A minibinder for an isochorismatase-like protein

The binder covers a largely charged surface on the isochorismatase-like domain-containing protein from Clostridiales bacterium. Helices, strands and loops all contribute to this patch, where lysine, arginine and aspartate side chains lie among tyrosines and a few aliphatic groups. The binder is an 85-residue miniprotein that meets it with its first and third helices.

Target sequence: MNRLLLVIDVQNDFINEHTKNILTKIKELVDSNKYDLTAFTRFINDENSIWYKKLNYKGCMTKEGQAIAINTKNNKVFDKNIYTAVNDELKKYIQKNNISKIYLCGFDTDACVQKTAIDLFEQNYDVYVLKDYCMSHLGKETHDFHINNLARLIGKDRII

Starting design: MKFKNPREVFDYLDDRIDRLMEFIREGEFEKFREELNDLKGKVDRYLKKAFGDNPEKLKRLYKIYELELNELKRIMEEKEEEAKQ

The predicted pose of the binder on its target:
Amino acid sequence: MNRLLLVIDVQNDFINEHTKNILTKIKELVDSNKYDLTAFTRFINDENSIWYKKLNYKGCMTKEGQAIAINTKNNKVFDKNIYTAVNDELKKYIQKNNISKIYLCGFDTDACVQKTAIDLFEQNYDVYVLKDYCMSHLGKETHDFHINNLARLIGKDRII
Amino acid sequence: MKFKNPREVFDYLDDRIDRLMEFIREGEFEKFREELNDLKGKVDRYLKKAFGDNPEKLKRLYKIYELELNELKRIMEEKEEEAKQ
């Protein structure tokens, strides 16, 4: 049974004064090869997205902005245009690779990480959130609040 | 214990961490402390045996496991304190 590190939306347009502080930690985690498989998600935005249409959000619309900020090497990259990483493609990947534990890191604690963690939990996956390897572009206070809330929703022992 | 490859070290450490989590869930706080103390020694020895020829990787792995074990200890202590109330 394999352990998956899923690195969520660590992309240039999500790097700011808050998120840049953990980028080195995430890179060290990926380079440790502690996990059997590593995969990345990448948020792709364009003029047809609900983020653009409903929020006037313009991040991740350029190749430079969309680019994952650390070397993915030959690891799998899942493109998405919604908060959650959970879809049929990811589920097939999990099944095909005999993944039994999923460890989440990346951005944002309070958005894509949170939605993905909850979706995996609700679908009975053995999910963990690596809190010291997550951050919110809104900063530490937002991160800490949502980590505490997530611990309540999926269990304190899953926020490690 | 002898390991054939680095993956077996990670498998062993993961199983021990699972045992710590079970003790937290069950409220077995003294068993947690005993398991944690033994596991800290094993993390040090087994990672050094498996990765001692790569000092930078060894240093990264020590940091990663130290953070994880410290977080489990904090979770246990918080739950133990809540049980007293």

All structures and outcomes here are computed predictions, with no experiment behind them. Each round applies binder mutations to the working design, meaning the highest-ranked sequence so far.

Round 1 makes Asp11→Pro/Glu71→Lys. In helix 1, Asp11 forms a salt bridge with target Arg3 and lies near target Asp36. In helix 3, Glu71 pairs with target Lys131 and rests against target Ile160. The variant ranks far lower and has no reliable placement on the target. Proline may distort the helix, and lysine would face a like charge, so either could be responsible.

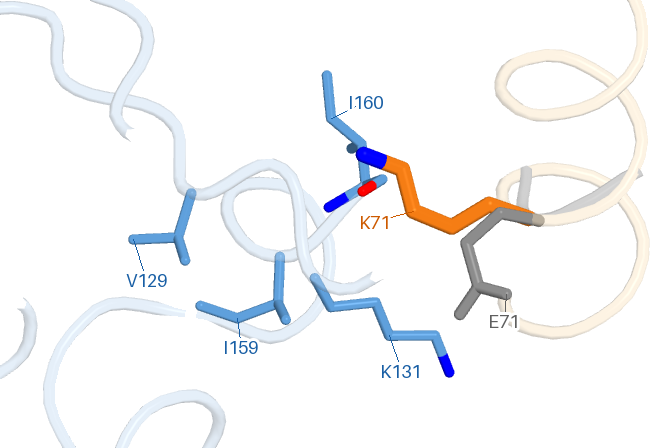
Glu71→Lys is overlaid on the earlier pose, with the old side chain gray, the new one orange, and target Val129, Lys131, Ile159 and Ile160 blue. Here and below, any dashes link polar atoms that lie close in one sampled model; some don't hold up in repeat predictions, and the text doesn't count them.

Round 2 tries Val43→Ala/Asn70→Asp, in helices 2 and 3. Neither original residue contacts the target consistently. The pair is predicted to be helpful and enters the working design. The new residues also stay off the target, but binder Arg7 trades its hydrogen bond to target Asn2 for bonds to the backbone of target Asn33, Lys34 and Tyr35, and no longer sits beside the like-charged target Arg3. Binder Phe10 loses its backbone bond to that arginine. The binder may be seated a little differently, though the contacts do not explain how either mutation would cause this.

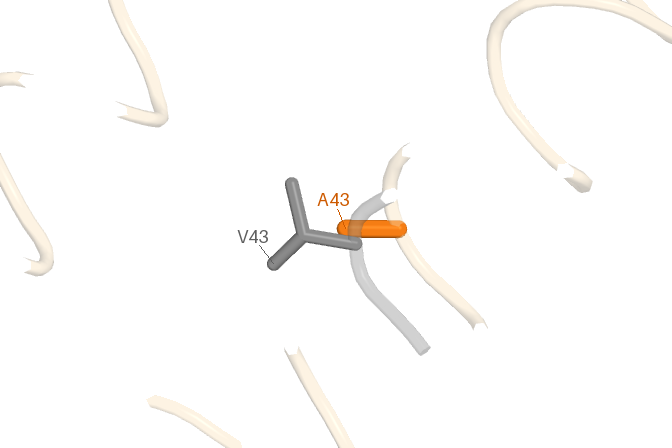
Val43→Ala is shown, with no target residue near enough to draw.

Round 3 makes Glu71→Gly/Ile75→Thr in helix 3. Glu71 pairs with target Lys131 and touches target Ile160, while Ile75 leans on target Asp157. Predicted binding is weaker, and the pair is dropped. Gly71 only grazes Lys131, Thr75 meets target Lys156, and binder Arg7 slips from the loop backbone toward the target's N-terminus. The lost salt bridge is a plausible cause, as is the poorer helix-forming tendency of both new residues.

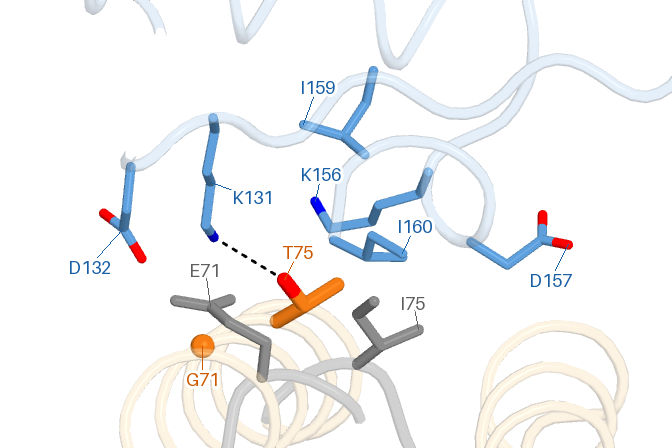
Glu71→Gly/Ile75→Thr appears with target Lys131, Asp132, Lys156, Asp157 and Ile160.

Round 4 tests Leu61→Tyr/Glu68→Arg, also in helix 3. Leu61 sits against target Ser32, and Glu68 forms a salt bridge with target Lys34. The calculation strongly disfavors the variant and finds no dependable bound arrangement. Arginine probably turns attraction to Lys34 into repulsion, and tyrosine may crowd Ser32, but the two effects cannot be separated.

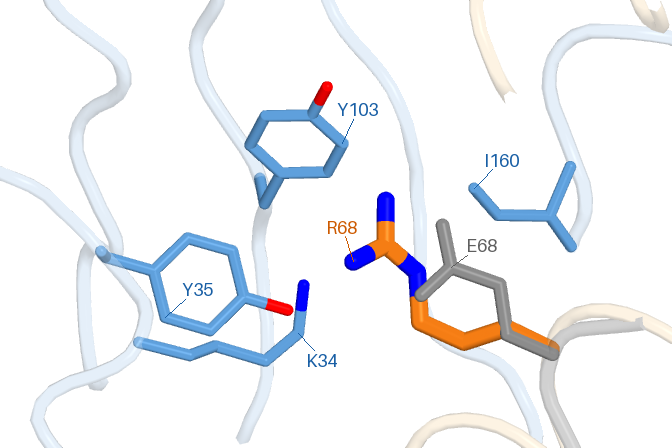
Glu68→Arg is overlaid on the earlier pose beside target Lys34, Tyr35, Tyr103 and Ile160.

Round 5 makes Leu72→Thr/Glu82→Asp. Leu72 brushes target Ile160, and Glu82, near the end of helix 3, pairs with target Lys156. The change is expected to hurt greatly. Asp82 keeps the salt bridge, Thr72 has no persistent target contact, and binder Arg7 loses its hydrogen bond to the backbone of target Lys34. These modest differences hardly explain so large a drop. Threonine may weaken the binder's own helix or packing.

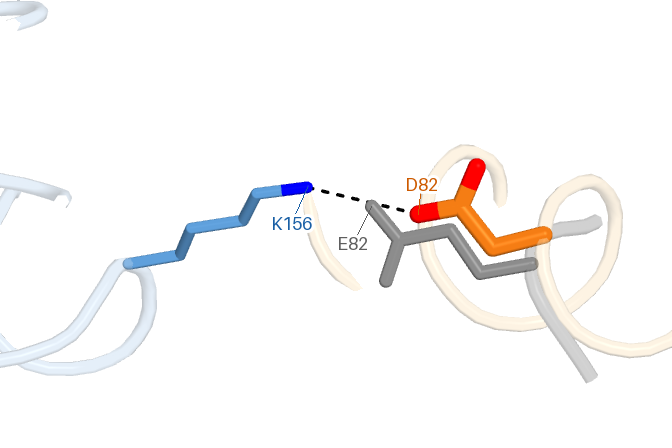
Glu82→Asp is shown with target Lys156.

Round 6 tries Asp18→Asn/Tyr65→Glu. In helix 1, Asp18 pairs with target Arg3 and lies against target Lys101. In helix 3, Tyr65 rests on target Lys34. The variant ranks much lower, and its position on the target is uncertain. Asparagine removes a negative charge beside two basic residues, while glutamate removes a ring that can cover the lysine's hydrocarbon stem. Either loss could matter.

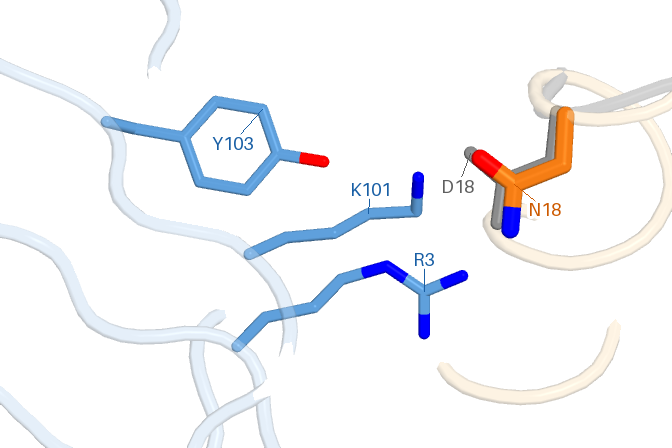
Asp18→Asn is overlaid on the earlier pose near target Arg3, Lys101 and Tyr103.

Round 7 makes Arg7→His alone. From the start of helix 1, Arg7 hydrogen-bonds to the backbone of target Asn33, Lys34 and Tyr35 and forms a salt bridge with target Asp36. The mutation is predicted to be very harmful, and no well-defined complex emerges. Histidine is shorter and mostly neutral, so it probably cannot replace a guanidinium group that reaches the loop's carbonyls and the neighboring acid at once.

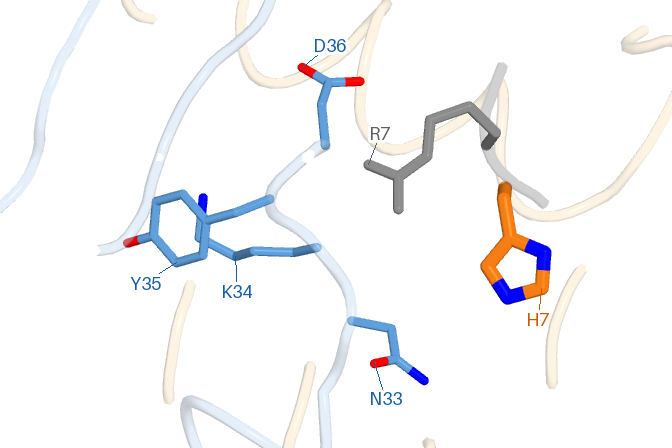
Arg7→His is overlaid on the earlier pose with target Asn33, Lys34, Tyr35 and Asp36.

Round 8 tests Arg25→Trp at the other end of helix 1. Arg25 hydrogen-bonds to target Tyr128 and pairs with target Asp157, although the positive target Arg158 is close. Predicted binding is far weaker, with no trustworthy pose. The polar contacts appear to be worth more than relief from the nearby like charge, and the bulky indole may also fit poorly.

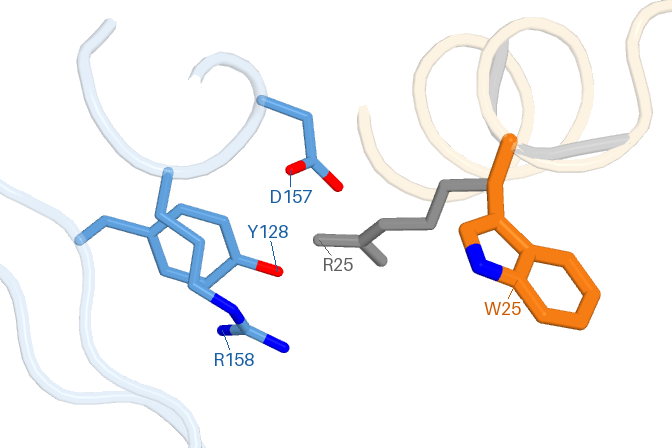
Arg25→Trp is overlaid on the earlier pose beside target Tyr128, Asp157 and Arg158.

Round 9 combines Arg7→His/Asp11→Ser. Arg7 holds the target loop from Asn33 to Asp36, while Asp11 places its negative charge near that same aspartate. The pair is heavily disfavored by the calculation, which cannot place the binder with confidence. Any repulsion that serine relieves seems insufficient to offset the histidine, which is costly by itself.

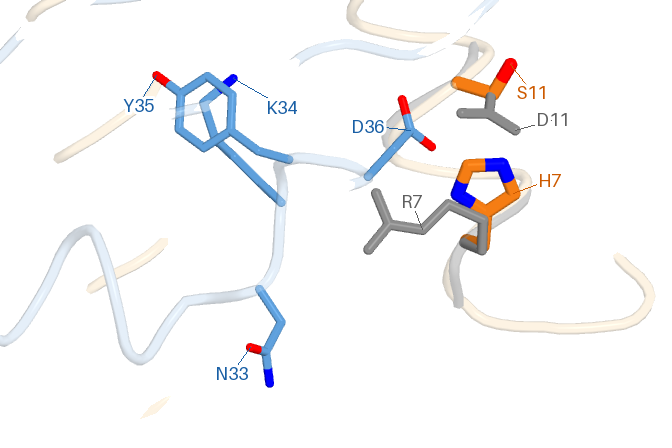
Arg7→His/Asp11→Ser is overlaid on the earlier pose along target Asn33 to Asp36.

Round 10 makes Leu61→Val, where the helix 3 leucine lies against target Ser32. The variant ranks higher and becomes the working design. Val61 only skims Ser32, and the other contacts are unchanged. With no new interaction to explain the gain, one possibility is that a shorter side chain lets the helix sit more comfortably against this part of the target.

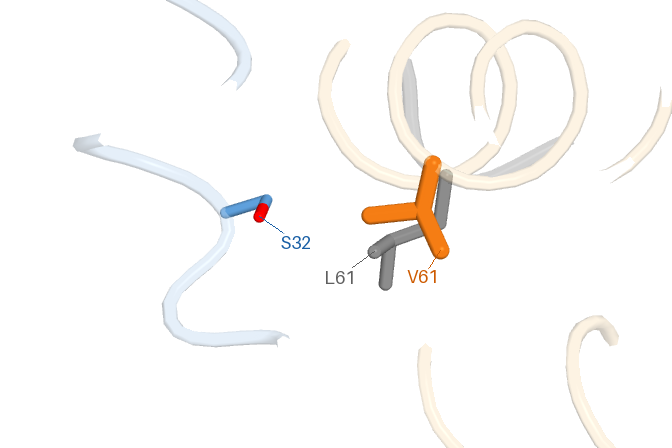
Leu61→Val is shown beside target Ser32.

Round 11 tries Val61→His, replacing the valine that lightly touches target Ser32. This is expected to hurt severely, and the modelled binder has no settled position. Valine stays. Limited room would fit everything tried here: valine outranks leucine, histidine does badly, and so does the pair containing tyrosine. Histidine's polarity may add to the cost.

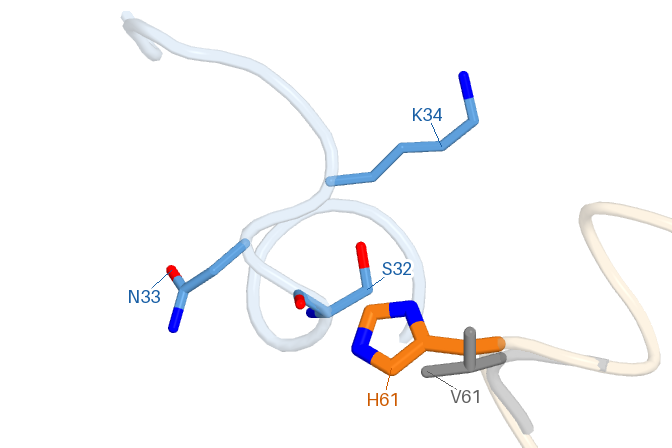
Val61→His is overlaid on the earlier pose near target Ser32, Asn33 and Lys34.

Round 12 makes Arg7→Ser/Leu67→Tyr. Arg7 engages the target's loop backbone and Asp36, while Leu67 in helix 3 has glancing contact with target Lys25, Asp132 and Tyr133. Predicted binding is much weaker. Ser7 makes no lasting target contact, whereas Tyr67 lies against Asp132 and hydrogen-bonds to it. Binder Asp18 gains a salt bridge to target Lys101, and binder Glu71 loses its packing against target Lys131. Losing the arginine probably outweighs the gains, although the tyrosine's own effect is unknown.

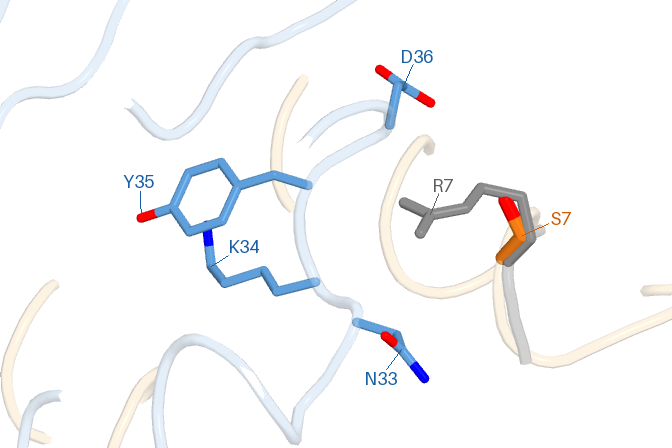
Arg7→Ser appears with target Asn33, Lys34, Tyr35 and Asp36.

Round 13 tests Asp18→Asn/Ile75→Phe. Asp18 pairs with target Arg3 and touches target Lys101, and Ile75 rests against target Asp157. The variant ranks far lower and yields no convincing complex. Both variants containing Asn18 fare badly, which suggests that the charge matters. Neither isolates it, however, and here phenylalanine could simply be too large.

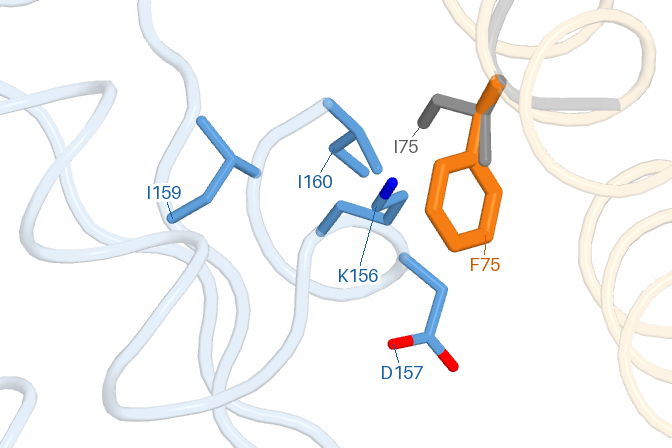
Ile75→Phe is overlaid on the earlier pose with target Lys156, Asp157, Ile159 and Ile160.

Round 14 makes Phe10→His/Asp14→Gly in helix 1. Phe10 lies against target Asn33 and Lys34. Asp14 forms a salt bridge with that lysine and meets target Arg3 through packing and a backbone hydrogen bond. The pair is favored by the calculation and is carried forward. His10 retains the ring's packing and adds a hydrogen bond to the backbone of target Ser32, while Gly14 keeps only the backbone bond. Binder Val61 settles against Ser32, and packing falls away between binder Lys57, Ile64 and Leu72 and target Ser32, Lys34 and Ile160, respectively. A polar ring may suit the exposed backbone, or glycine may make room for Arg3, but neither mutation can be credited alone.

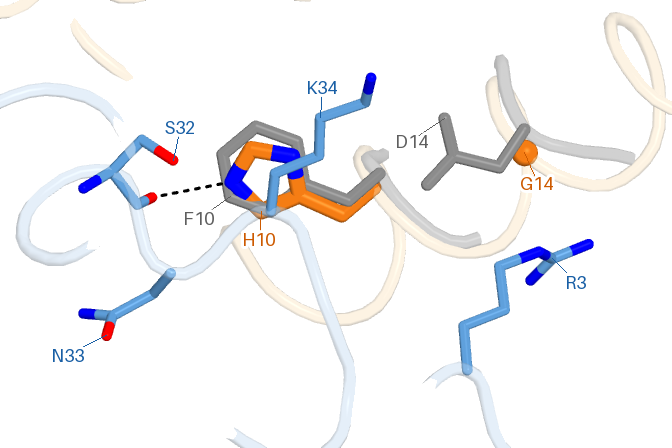
Phe10→His/Asp14→Gly is shown with target Arg3, Ser32, Asn33 and Lys34.

Round 15 tries Met21→Ile/Leu72→Val. Met21 in helix 1 rests on target Asp157, and Leu72 grazes target Ile160. The pair is predicted to be harmless, ranking about level, and the working design stays as it is. Ile21 lightly touches target Tyr128 and Asp157, and Val72 still grazes Ile160. Binder Ile75 and Lys79 gain packing against target Lys156, while binder Val61 loses its packing against target Ser32. Both replacements remain hydrophobic, which may be why they are tolerated.

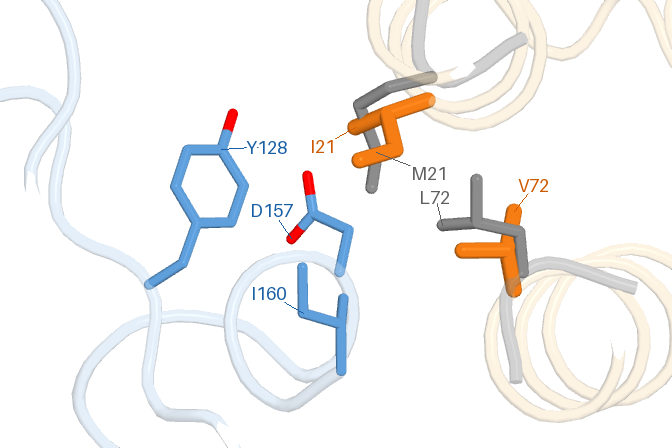
Met21→Ile/Leu72→Val appears beside target Tyr128, Asp157 and Ile160.

Round 16 makes Tyr65→Phe/Glu78→Gln in helix 3. Tyr65 lies against target Lys34, and Glu78 just reaches target Lys156. The change is predicted to be very harmful, leaving the bound arrangement uncertain. The earlier contacts do not explain such a response to conservative mutations. The tyrosine hydroxyl may matter, or the glutamate may supply longer-range attraction to the target's lysines.

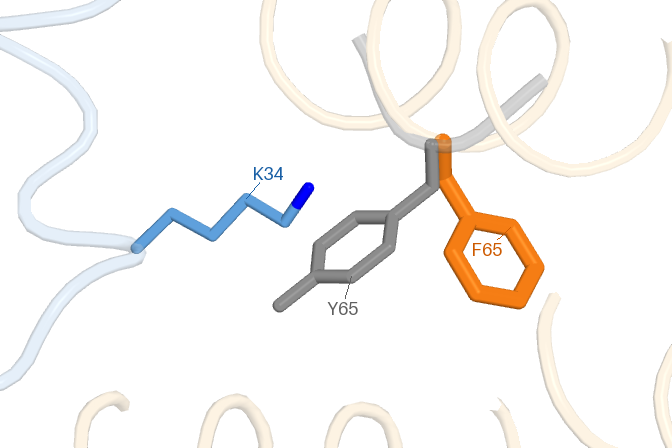
Tyr65→Phe is overlaid on the earlier pose next to target Lys34.

Round 17 tests Arg25→Tyr/Glu82→Asp. Arg25 bonds to target Tyr128 and pairs with target Asp157, while Glu82 pairs with target Lys156. The variant ranks lower and is not kept. Tyr25 only brushes Asp157, and Asp82 preserves its salt bridge. Binder Met21 shifts from Asp157 to Tyr128, and binder Asp18 gains a salt bridge to target Lys101. As with tryptophan, losing the arginine's polar contacts is a likely cost, though the shorter acid may contribute.

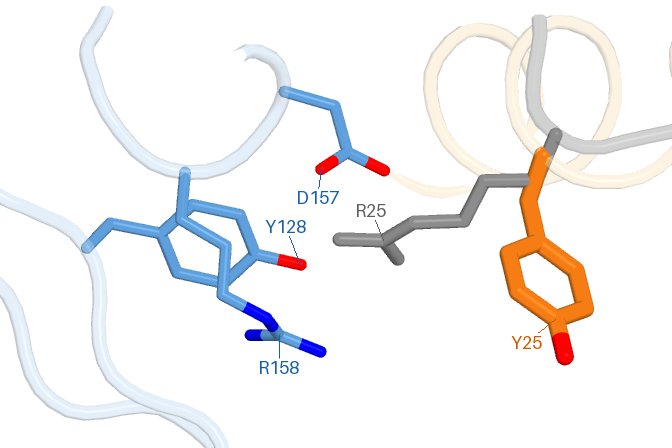
Arg25→Tyr is shown with target Tyr128, Asp157 and Arg158.

The best design overall is the one from round 14, carrying Phe10→His/Asp14→Gly/Val43→Ala/Leu61→Val/Asn70→Asp. It ranks far higher than the start, and its interface is predicted with confidence.

Final design: MKFKNPREVHDYLGDRIDRLMEFIREGEFEKFREELNDLKGKADRYLKKAFGDNPEKLKRVYKIYELELDELKRIMEEKEEEAKQ

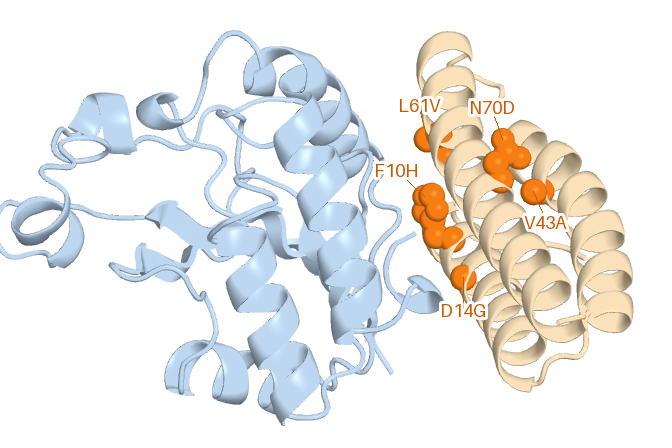
The whole final complex has the target in pale blue and the binder in pale orange, with side chains that differ from the start as orange spheres.

The predictions favor a binder with an arginine at each end of helix 1. Binder Arg7 engages the target backbone from Asn33 to Tyr35 along with target Asp36, and binder Arg25 meets target Tyr128 and Asp157. Single mutations support both, and every replacement tried ranks lower. They also support a small hydrophobic side chain at binder position 61, facing target Ser32, where valine is preferred to leucine or histidine.

The remaining preferences rest on paired mutations and are less certain. The calculation favors acids opposite the target's basic residues: binder Asp18 at target Arg3, binder Glu68 at target Lys34, binder Glu71 at target Lys131, and binder Glu82 at target Lys156. Within the binder, it favors His10 with Gly14, keeping Tyr65 with Glu78, and Ala43 with Asp70 away from direct contact. Aliphatic side chains suit positions 21, 72 and 75, with some latitude at the first two. The changes to avoid, on these predictions, are replacing either arginine, neutralizing or reversing the salt-bridging acids at 18, 68 and 71, putting a ring at position 61, and probably placing proline within helix 1.